The binder covers a largely acidic face of a response regulator from Nisaea, where a helix rich in glutamate and aspartate runs beside a proline-containing loop and the start of another helix. Hydrophobic side chains lie between the charges.

Target sequence: MEQSQSNVHHRNDTVEQVILVVDDEPEICDYVETVAEEMGIAAVTSVTAKQFMQLYGTTRPAGIVMDIVMPDMDGIELVQWLGEQGHGIPVLLMSGYTPTYADSLVDIAKGCGVRISGRLTKPFAIDDLEAALTALVRPQVSDAQPGTGASDT

Starting binder: NKSLEEKLIEIFNEFIEEEEEEESEDEEEKEEMLRQLRKMNRKAMRVLEKGDKRRALRFVRYFMRPQKDRKVIRVLRRMIEALEEELESQ

Predicted starting complex, target first:
């Protein structure tokens, strides 16, 4: 306990957490960025999948927020590409659609080794976005978690 | 003579004061509405403090999209109109 938890909670002045956002609607990118900044999370936004892929290579984000439907690339293609990168960066999906396409994308992500941290339906409330962003950037905890309260908190 | 920030604060506080003084059959629902509105306003003001009026406008517009309460929509529109007026005068 003293070795691992106290240092993480109290004196973590390491690298600022950065997320990448990809959505072809600039207003959505701005909204996510604004909420993230108030939470102390830096956001770098992109409005095309190509721009996102370039940023991914130079940023190494703590999490990705991505729209399921984009004009320049199929969401399935982007998820497959993320799986090829192999870094295990968690993904928060944004969707304005019914669950059918989103469910297919989640299934494909599992097959590619891409972790989906959650899904938001557009338009979403501030509280829902904040909760989703918190879950997105939470440090990954292996089965070595101390086991206090079985919850992931 | 009022700054944009002062205009927005007046619009918002007037609404909050009216709602806090009104009787409500759904007190929990009203308190949640007010909490969300206060959170929105705080974030919008912080964006304005950084000087980014257009981003503040887009933020309030997006917040308004899911709203169904007519009184909430009306106060948000007043805030949006003040922001739009400021941007047109640049």

The binder meets this face with its second and third helices, offering mostly lysines, arginines and aromatic rings. Nothing here is measured: structures and binding outcomes alike are computed.

The first round is R46N. Arg46, in the binder's second helix, lies against target Glu38 and forms a salt bridge with it. The prediction is no change from the running best, so the starting design stays. Asn46 hydrogen-bonds to Glu38, and binder Arg55 picks up packing against target Asp30. A neutral polar contact seems to suffice here.

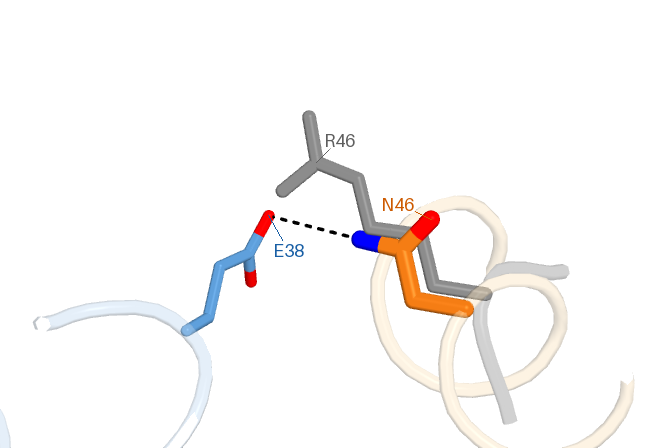
R46N beside target Glu38, with the old side chain gray, the new one orange and the target's residues blue. The close-ups each come from a single predicted structure, whose polar contacts are dashed; the text follows the consensus of the predictions, so the two can differ.

Next is F59M, in the third helix, where the binder's Phe59 rests on target Tyr31 and Thr34. With methionine in place, the binder is predicted to underperform the running best. No reliable pose emerges, so the new contacts are unknown. A flexible chain, though hydrophobic, may be a poor substitute for a flat ring.

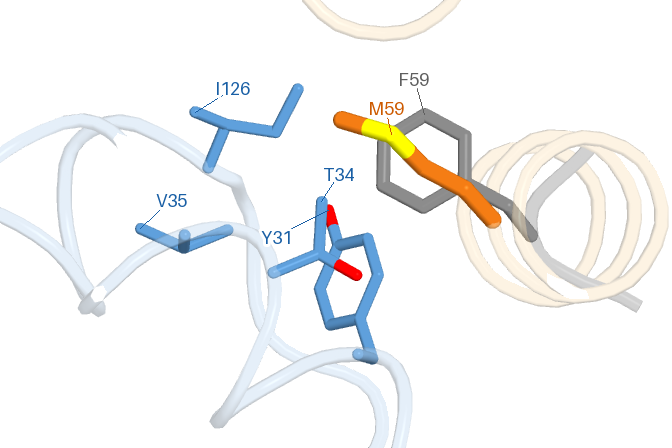
F59M with target Tyr31, Thr34, Val35 and Ile126.

Y62R replaces a third-helix tyrosine nestled among target Ile28, Tyr31, Pro123 and Phe124. This binder is a weaker predicted hit than the running best, and its placement is uncertain. Although the target is acidic overall, this patch is largely nonpolar and probably favors a ring over a charge.

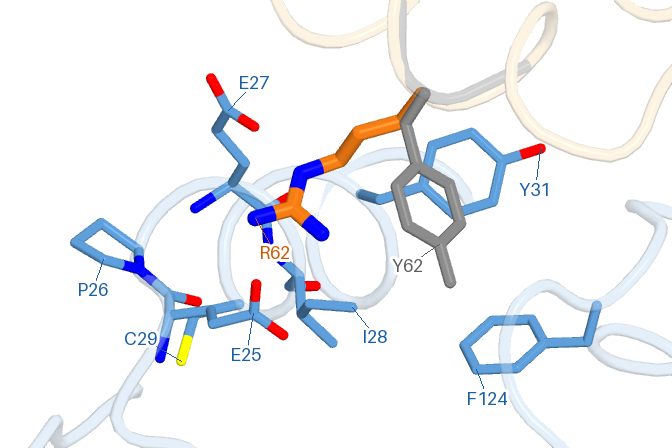
Y62R laid onto the earlier design's pose, near target Glu27, Ile28, Tyr31 and Phe124.

R65P changes a third-helix arginine that pairs with target Glu27 and leans on Pro123. As a result, predicted affinity decreases, with no dependable pose. Proline cannot form the salt bridge, and it may also distort the helix.

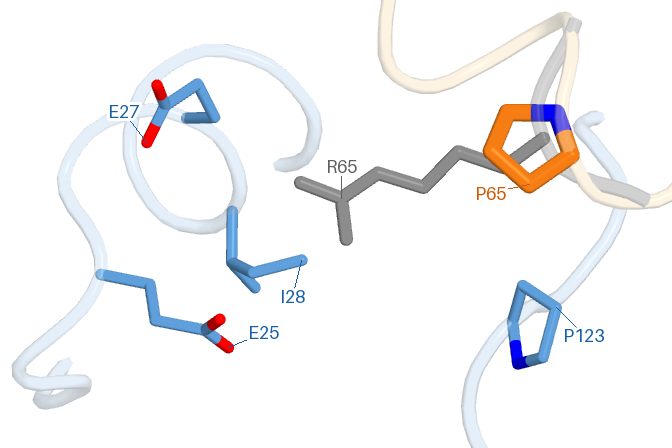
R65P with target Glu25, Glu27, Ile28 and Pro123.

F59L returns to the binder ring that sits on target Tyr31 and Thr34. The computed result is a regression from the running best, and the complex is poorly defined. Leucine suits helices and is hydrophobic, which suggests that the size or shape of phenylalanine matters.

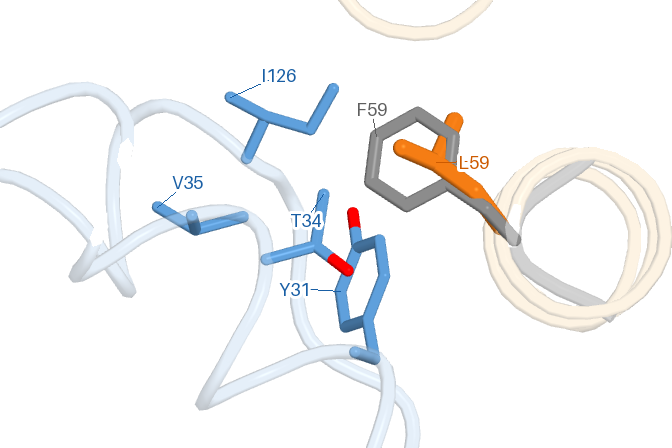
F59L with target Tyr31, Thr34, Val35 and Ile126.

F59K puts a positive charge in place of that same ring against target Tyr31 and Thr34. The modelled binder falls short of the running best and finds no convincing placement. As with methionine and leucine, loss of the ring is the likely cause.

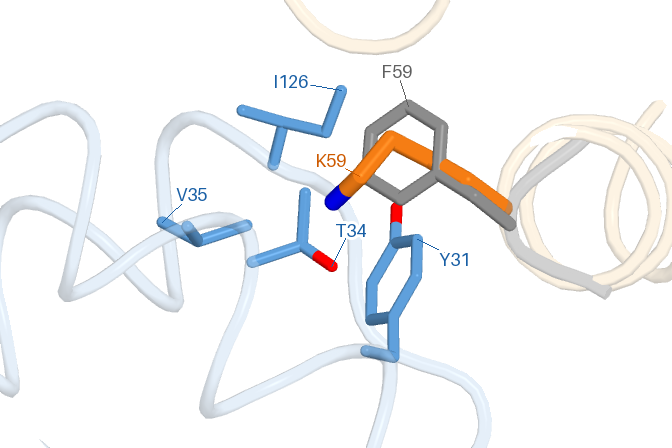
F59K laid onto the earlier design's pose, near target Tyr31, Thr34, Val35 and Ile126.

V47A shortens a second-helix valine that only grazes target Thr34. The alanine version is a weaker predicted hit, without a trustworthy pose. So slight a contact hardly explains the loss; the valine may help the binder's own helices pack together.

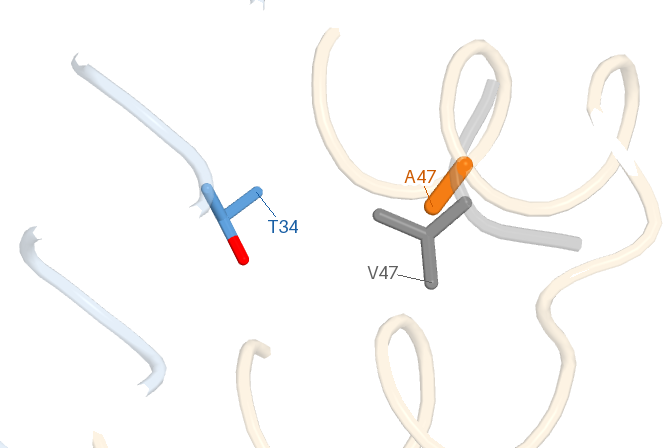
V47A beside target Thr34.

R55S edits the third helix, where Arg55 packs against target Glu33 and Thr34, forms salt bridges with Glu33 and Glu37, and hydrogen-bonds to Thr34. Predicted affinity decreases, and the docking is unresolved. Serine presumably has neither the reach nor the charge to maintain that network.

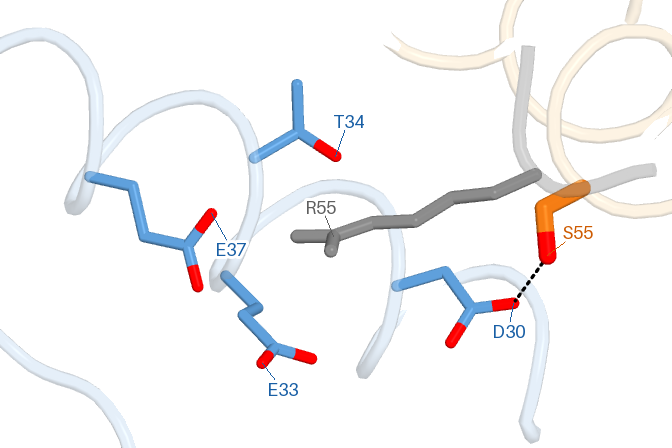
R55S with target Asp30, Glu33, Thr34 and Glu37.

L8V falls in the binder's first helix, where Leu8 has no lasting contact with the target. The calculation shows essentially no change from the running best, and the edit is not kept. Val8 also stays clear of the interface, which probably explains the indifference.

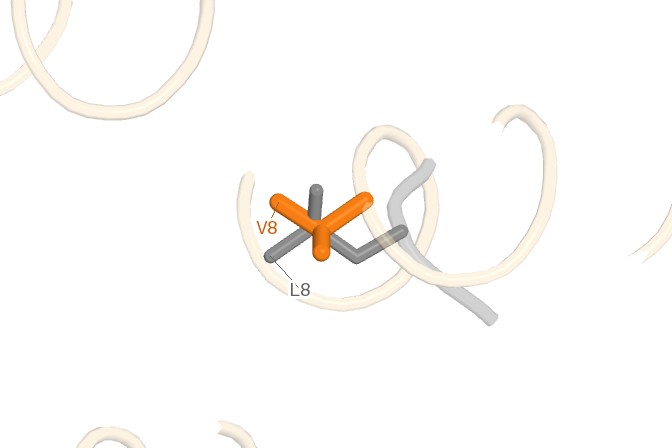
L8V, with no target residue close enough to draw.

R65H revisits the binder arginine that engages target Glu27 and Pro123. With histidine in place, the binder is expected to underperform the running best, and its position cannot be pinned down. Histidine is shorter and mostly neutral. Taken with the proline result, this points to the lost salt bridge, since backbone distortion alone is unlikely to explain both.

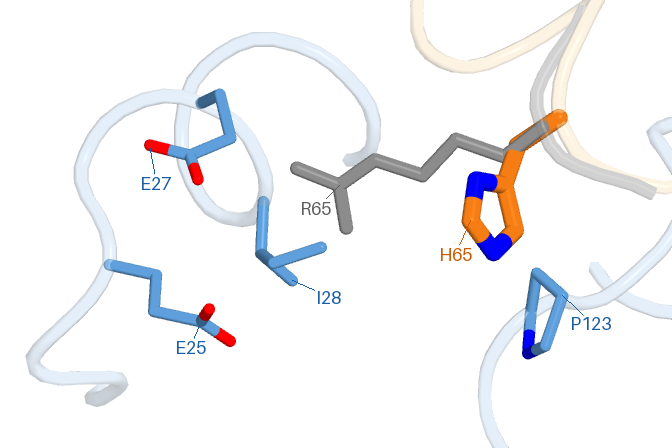
R65H with target Glu25, Glu27, Ile28 and Pro123.

Y62L swaps the binder tyrosine lying on target Ile28, Tyr31, Pro123 and Phe124 for an aliphatic side chain. It gives a weaker predicted hit, with no settled pose. Since neither arginine nor leucine substitutes, a broad aromatic surface is probably what this patch needs.

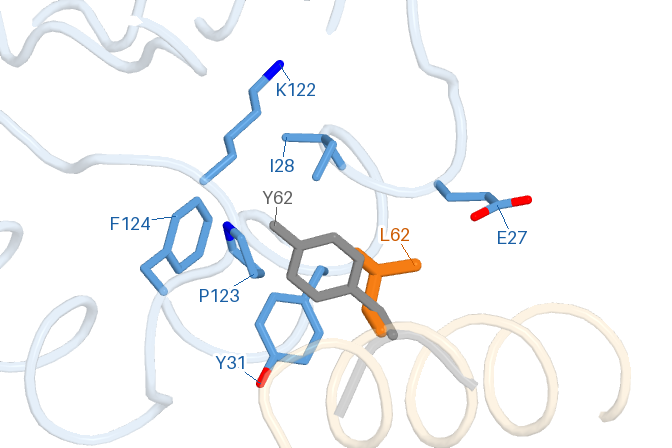
Y62L with target Ile28, Tyr31, Pro123 and Phe124.

R58G removes a third-helix side chain that packs on target Glu27 and forms a salt bridge with Asp30. Predicted affinity increases greatly, and this design becomes the running best. Gly58 only brushes those residues, but its neighbors gain packing: binder Val47 against target Thr34, Arg55 against Asp30, and Arg61 against Glu27. Meanwhile, binder Tyr62 loses target Phe124, and Arg65 comes off Pro123.

Giving up a salt bridge for glycine, which usually destabilizes helices, looks costly. My inference is that Arg58 crowds the interface, and that removing it lets the binder settle more closely against the acidic helix.

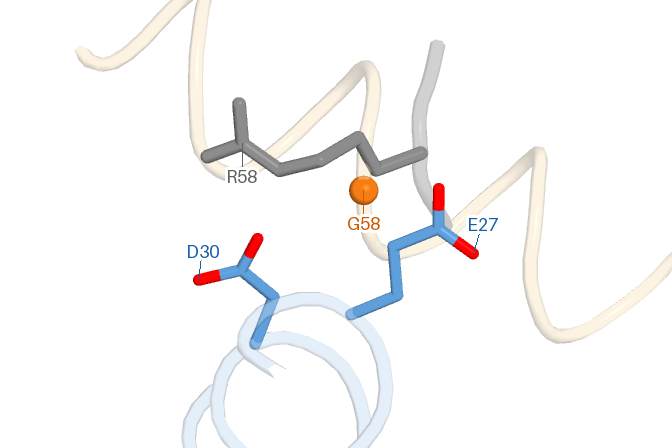
R58G with target Glu27 and Asp30.

L8V now comes on top of R58G, with the first-helix leucine still making no persistent target contact. The prediction is no change from the running best, so leucine stays. Valine likewise remains off the interface, and the smaller side chain seems tolerated in both backgrounds.

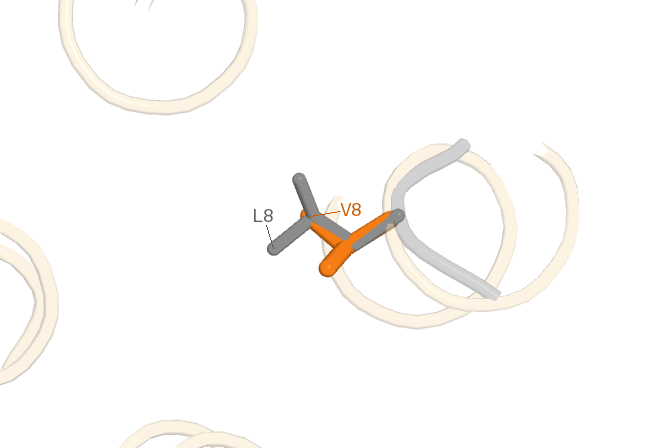
L8V in the R58G design, with no target residue near enough to show.

L34M alters the binder's Leu34, a second-helix residue without a consistent target contact. With methionine in place, the binder is predicted to match the running best, and the edit is left behind. Met34 makes no steady contact either, so this conservative swap probably leaves the binding face undisturbed.

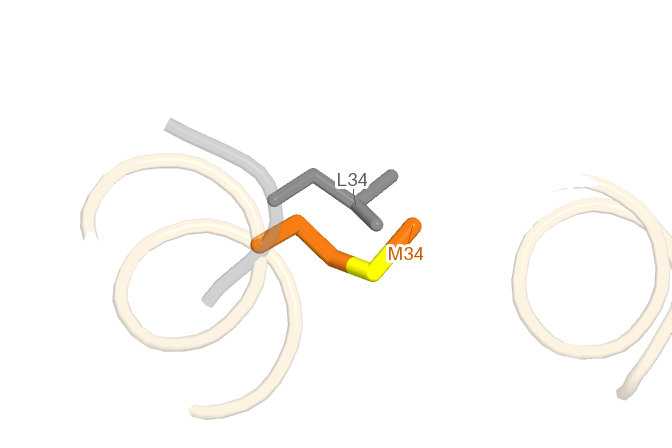
L34M, with no target residue within drawing range.

F59D replaces the binder phenylalanine, which in this background touches target Ile126 as well as Tyr31 and Thr34. The result is a far weaker predicted hit than the running best, with no credible pose. The ring is lost, as in every substitution here, and aspartate probably adds the cost of burying a negative charge on an acidic face.

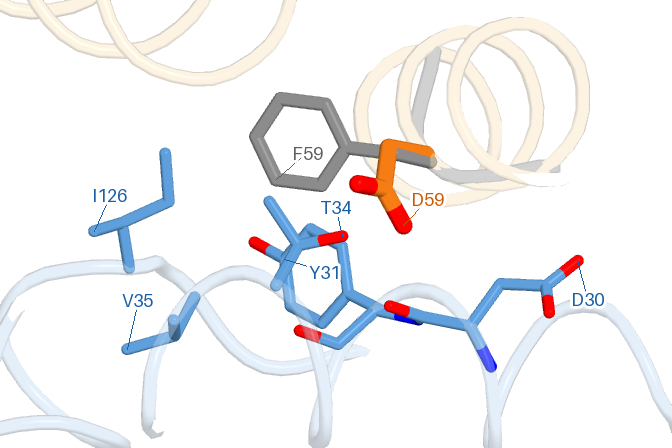
F59D laid onto the earlier design's pose, near target Asp30, Tyr31, Thr34 and Ile126.

R61Y changes a third-helix arginine that now lies against target Glu27 and forms a salt bridge with it. Predicted affinity drops sharply. Tyr61 still packs on Glu27 but cannot pair with its charge, and binder Arg65 loses its own salt bridge to that glutamate. Packing alone apparently cannot replace these charged contacts.

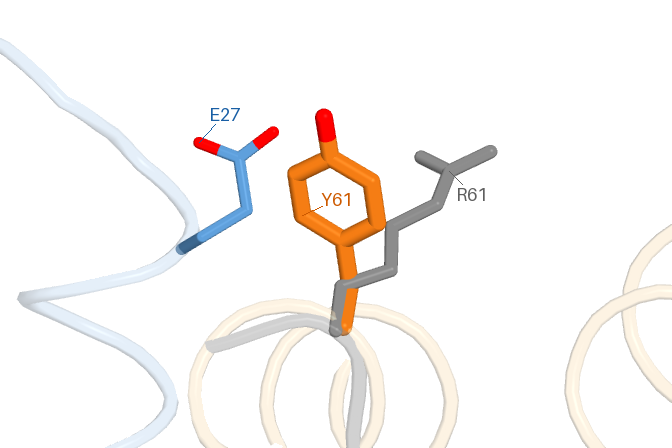
R61Y beside target Glu27.

P66T replaces a proline in the binder's third helix that rests on target Pro123. The prediction is an improvement on the running best, and the edit is kept. Thr66 packs on the same target proline, so the contacts do not explain the gain. Threonine restores a backbone amide hydrogen and may let the helix form more regularly.

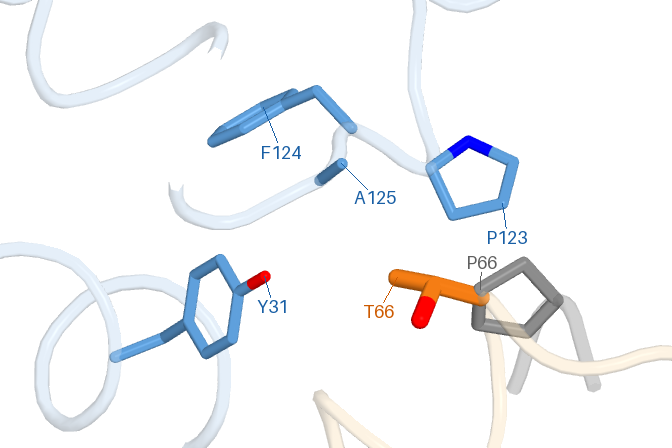
P66T with target Tyr31, Pro123, Phe124 and Ala125.

The best design overall is R58G+P66T, predicted to bind far better than the starting design, with a confidently modelled interface.

Final binder: NKSLEEKLIEIFNEFIEEEEEEESEDEEEKEEMLRQLRKMNRKAMRVLEKGDKRRALGFVRYFMRTQKDRKVIRVLRRMIEALEEELESQ

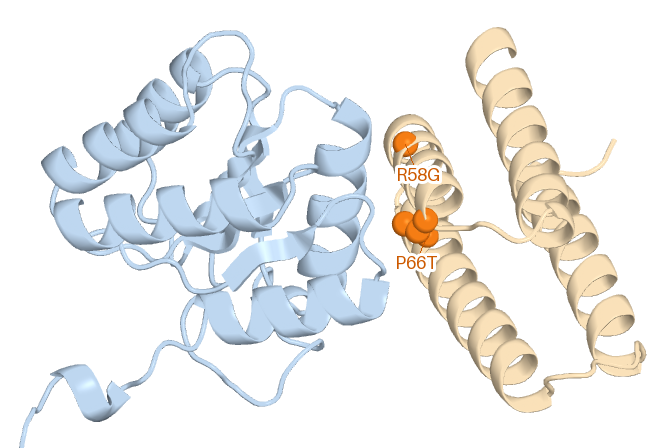
The whole final complex, with the target pale blue, the binder pale orange and the side chains that differ from the start as orange spheres.

For this target, the predictions favor an aromatic center ringed by well-placed positive charges. Keep binder Phe59 against target Tyr31, Thr34 and Ile126, and Tyr62 against Ile28, Tyr31 and Pro123. Binder Phe63 also covers target Tyr31 and Ile126, though it goes untested. Around them, keep Arg55 for target Glu33 and Glu37, Arg61 for Glu27, and Arg65 for Glu25 and Glu27. Valine is preferred to alanine at binder position 47, beside target Thr34.

In the final model, binder Arg35, Lys39, Lys43, Lys50 and Arg54 add salt bridges around the rim, to target Asp127, Glu130, Glu38, Glu37 and Asp30, but no edit probes their worth. Binder position 46 tolerates asparagine, and positions 8 and 34 accept the conservative swaps tried.

The predictions argue against non-aromatic residues at binder positions 59 and 62, and against neutralizing Arg55, Arg61 or Arg65. They favor threonine over proline at 66 and, strongly, glycine over arginine at 58, where leaving room appears to be worth more than another salt bridge.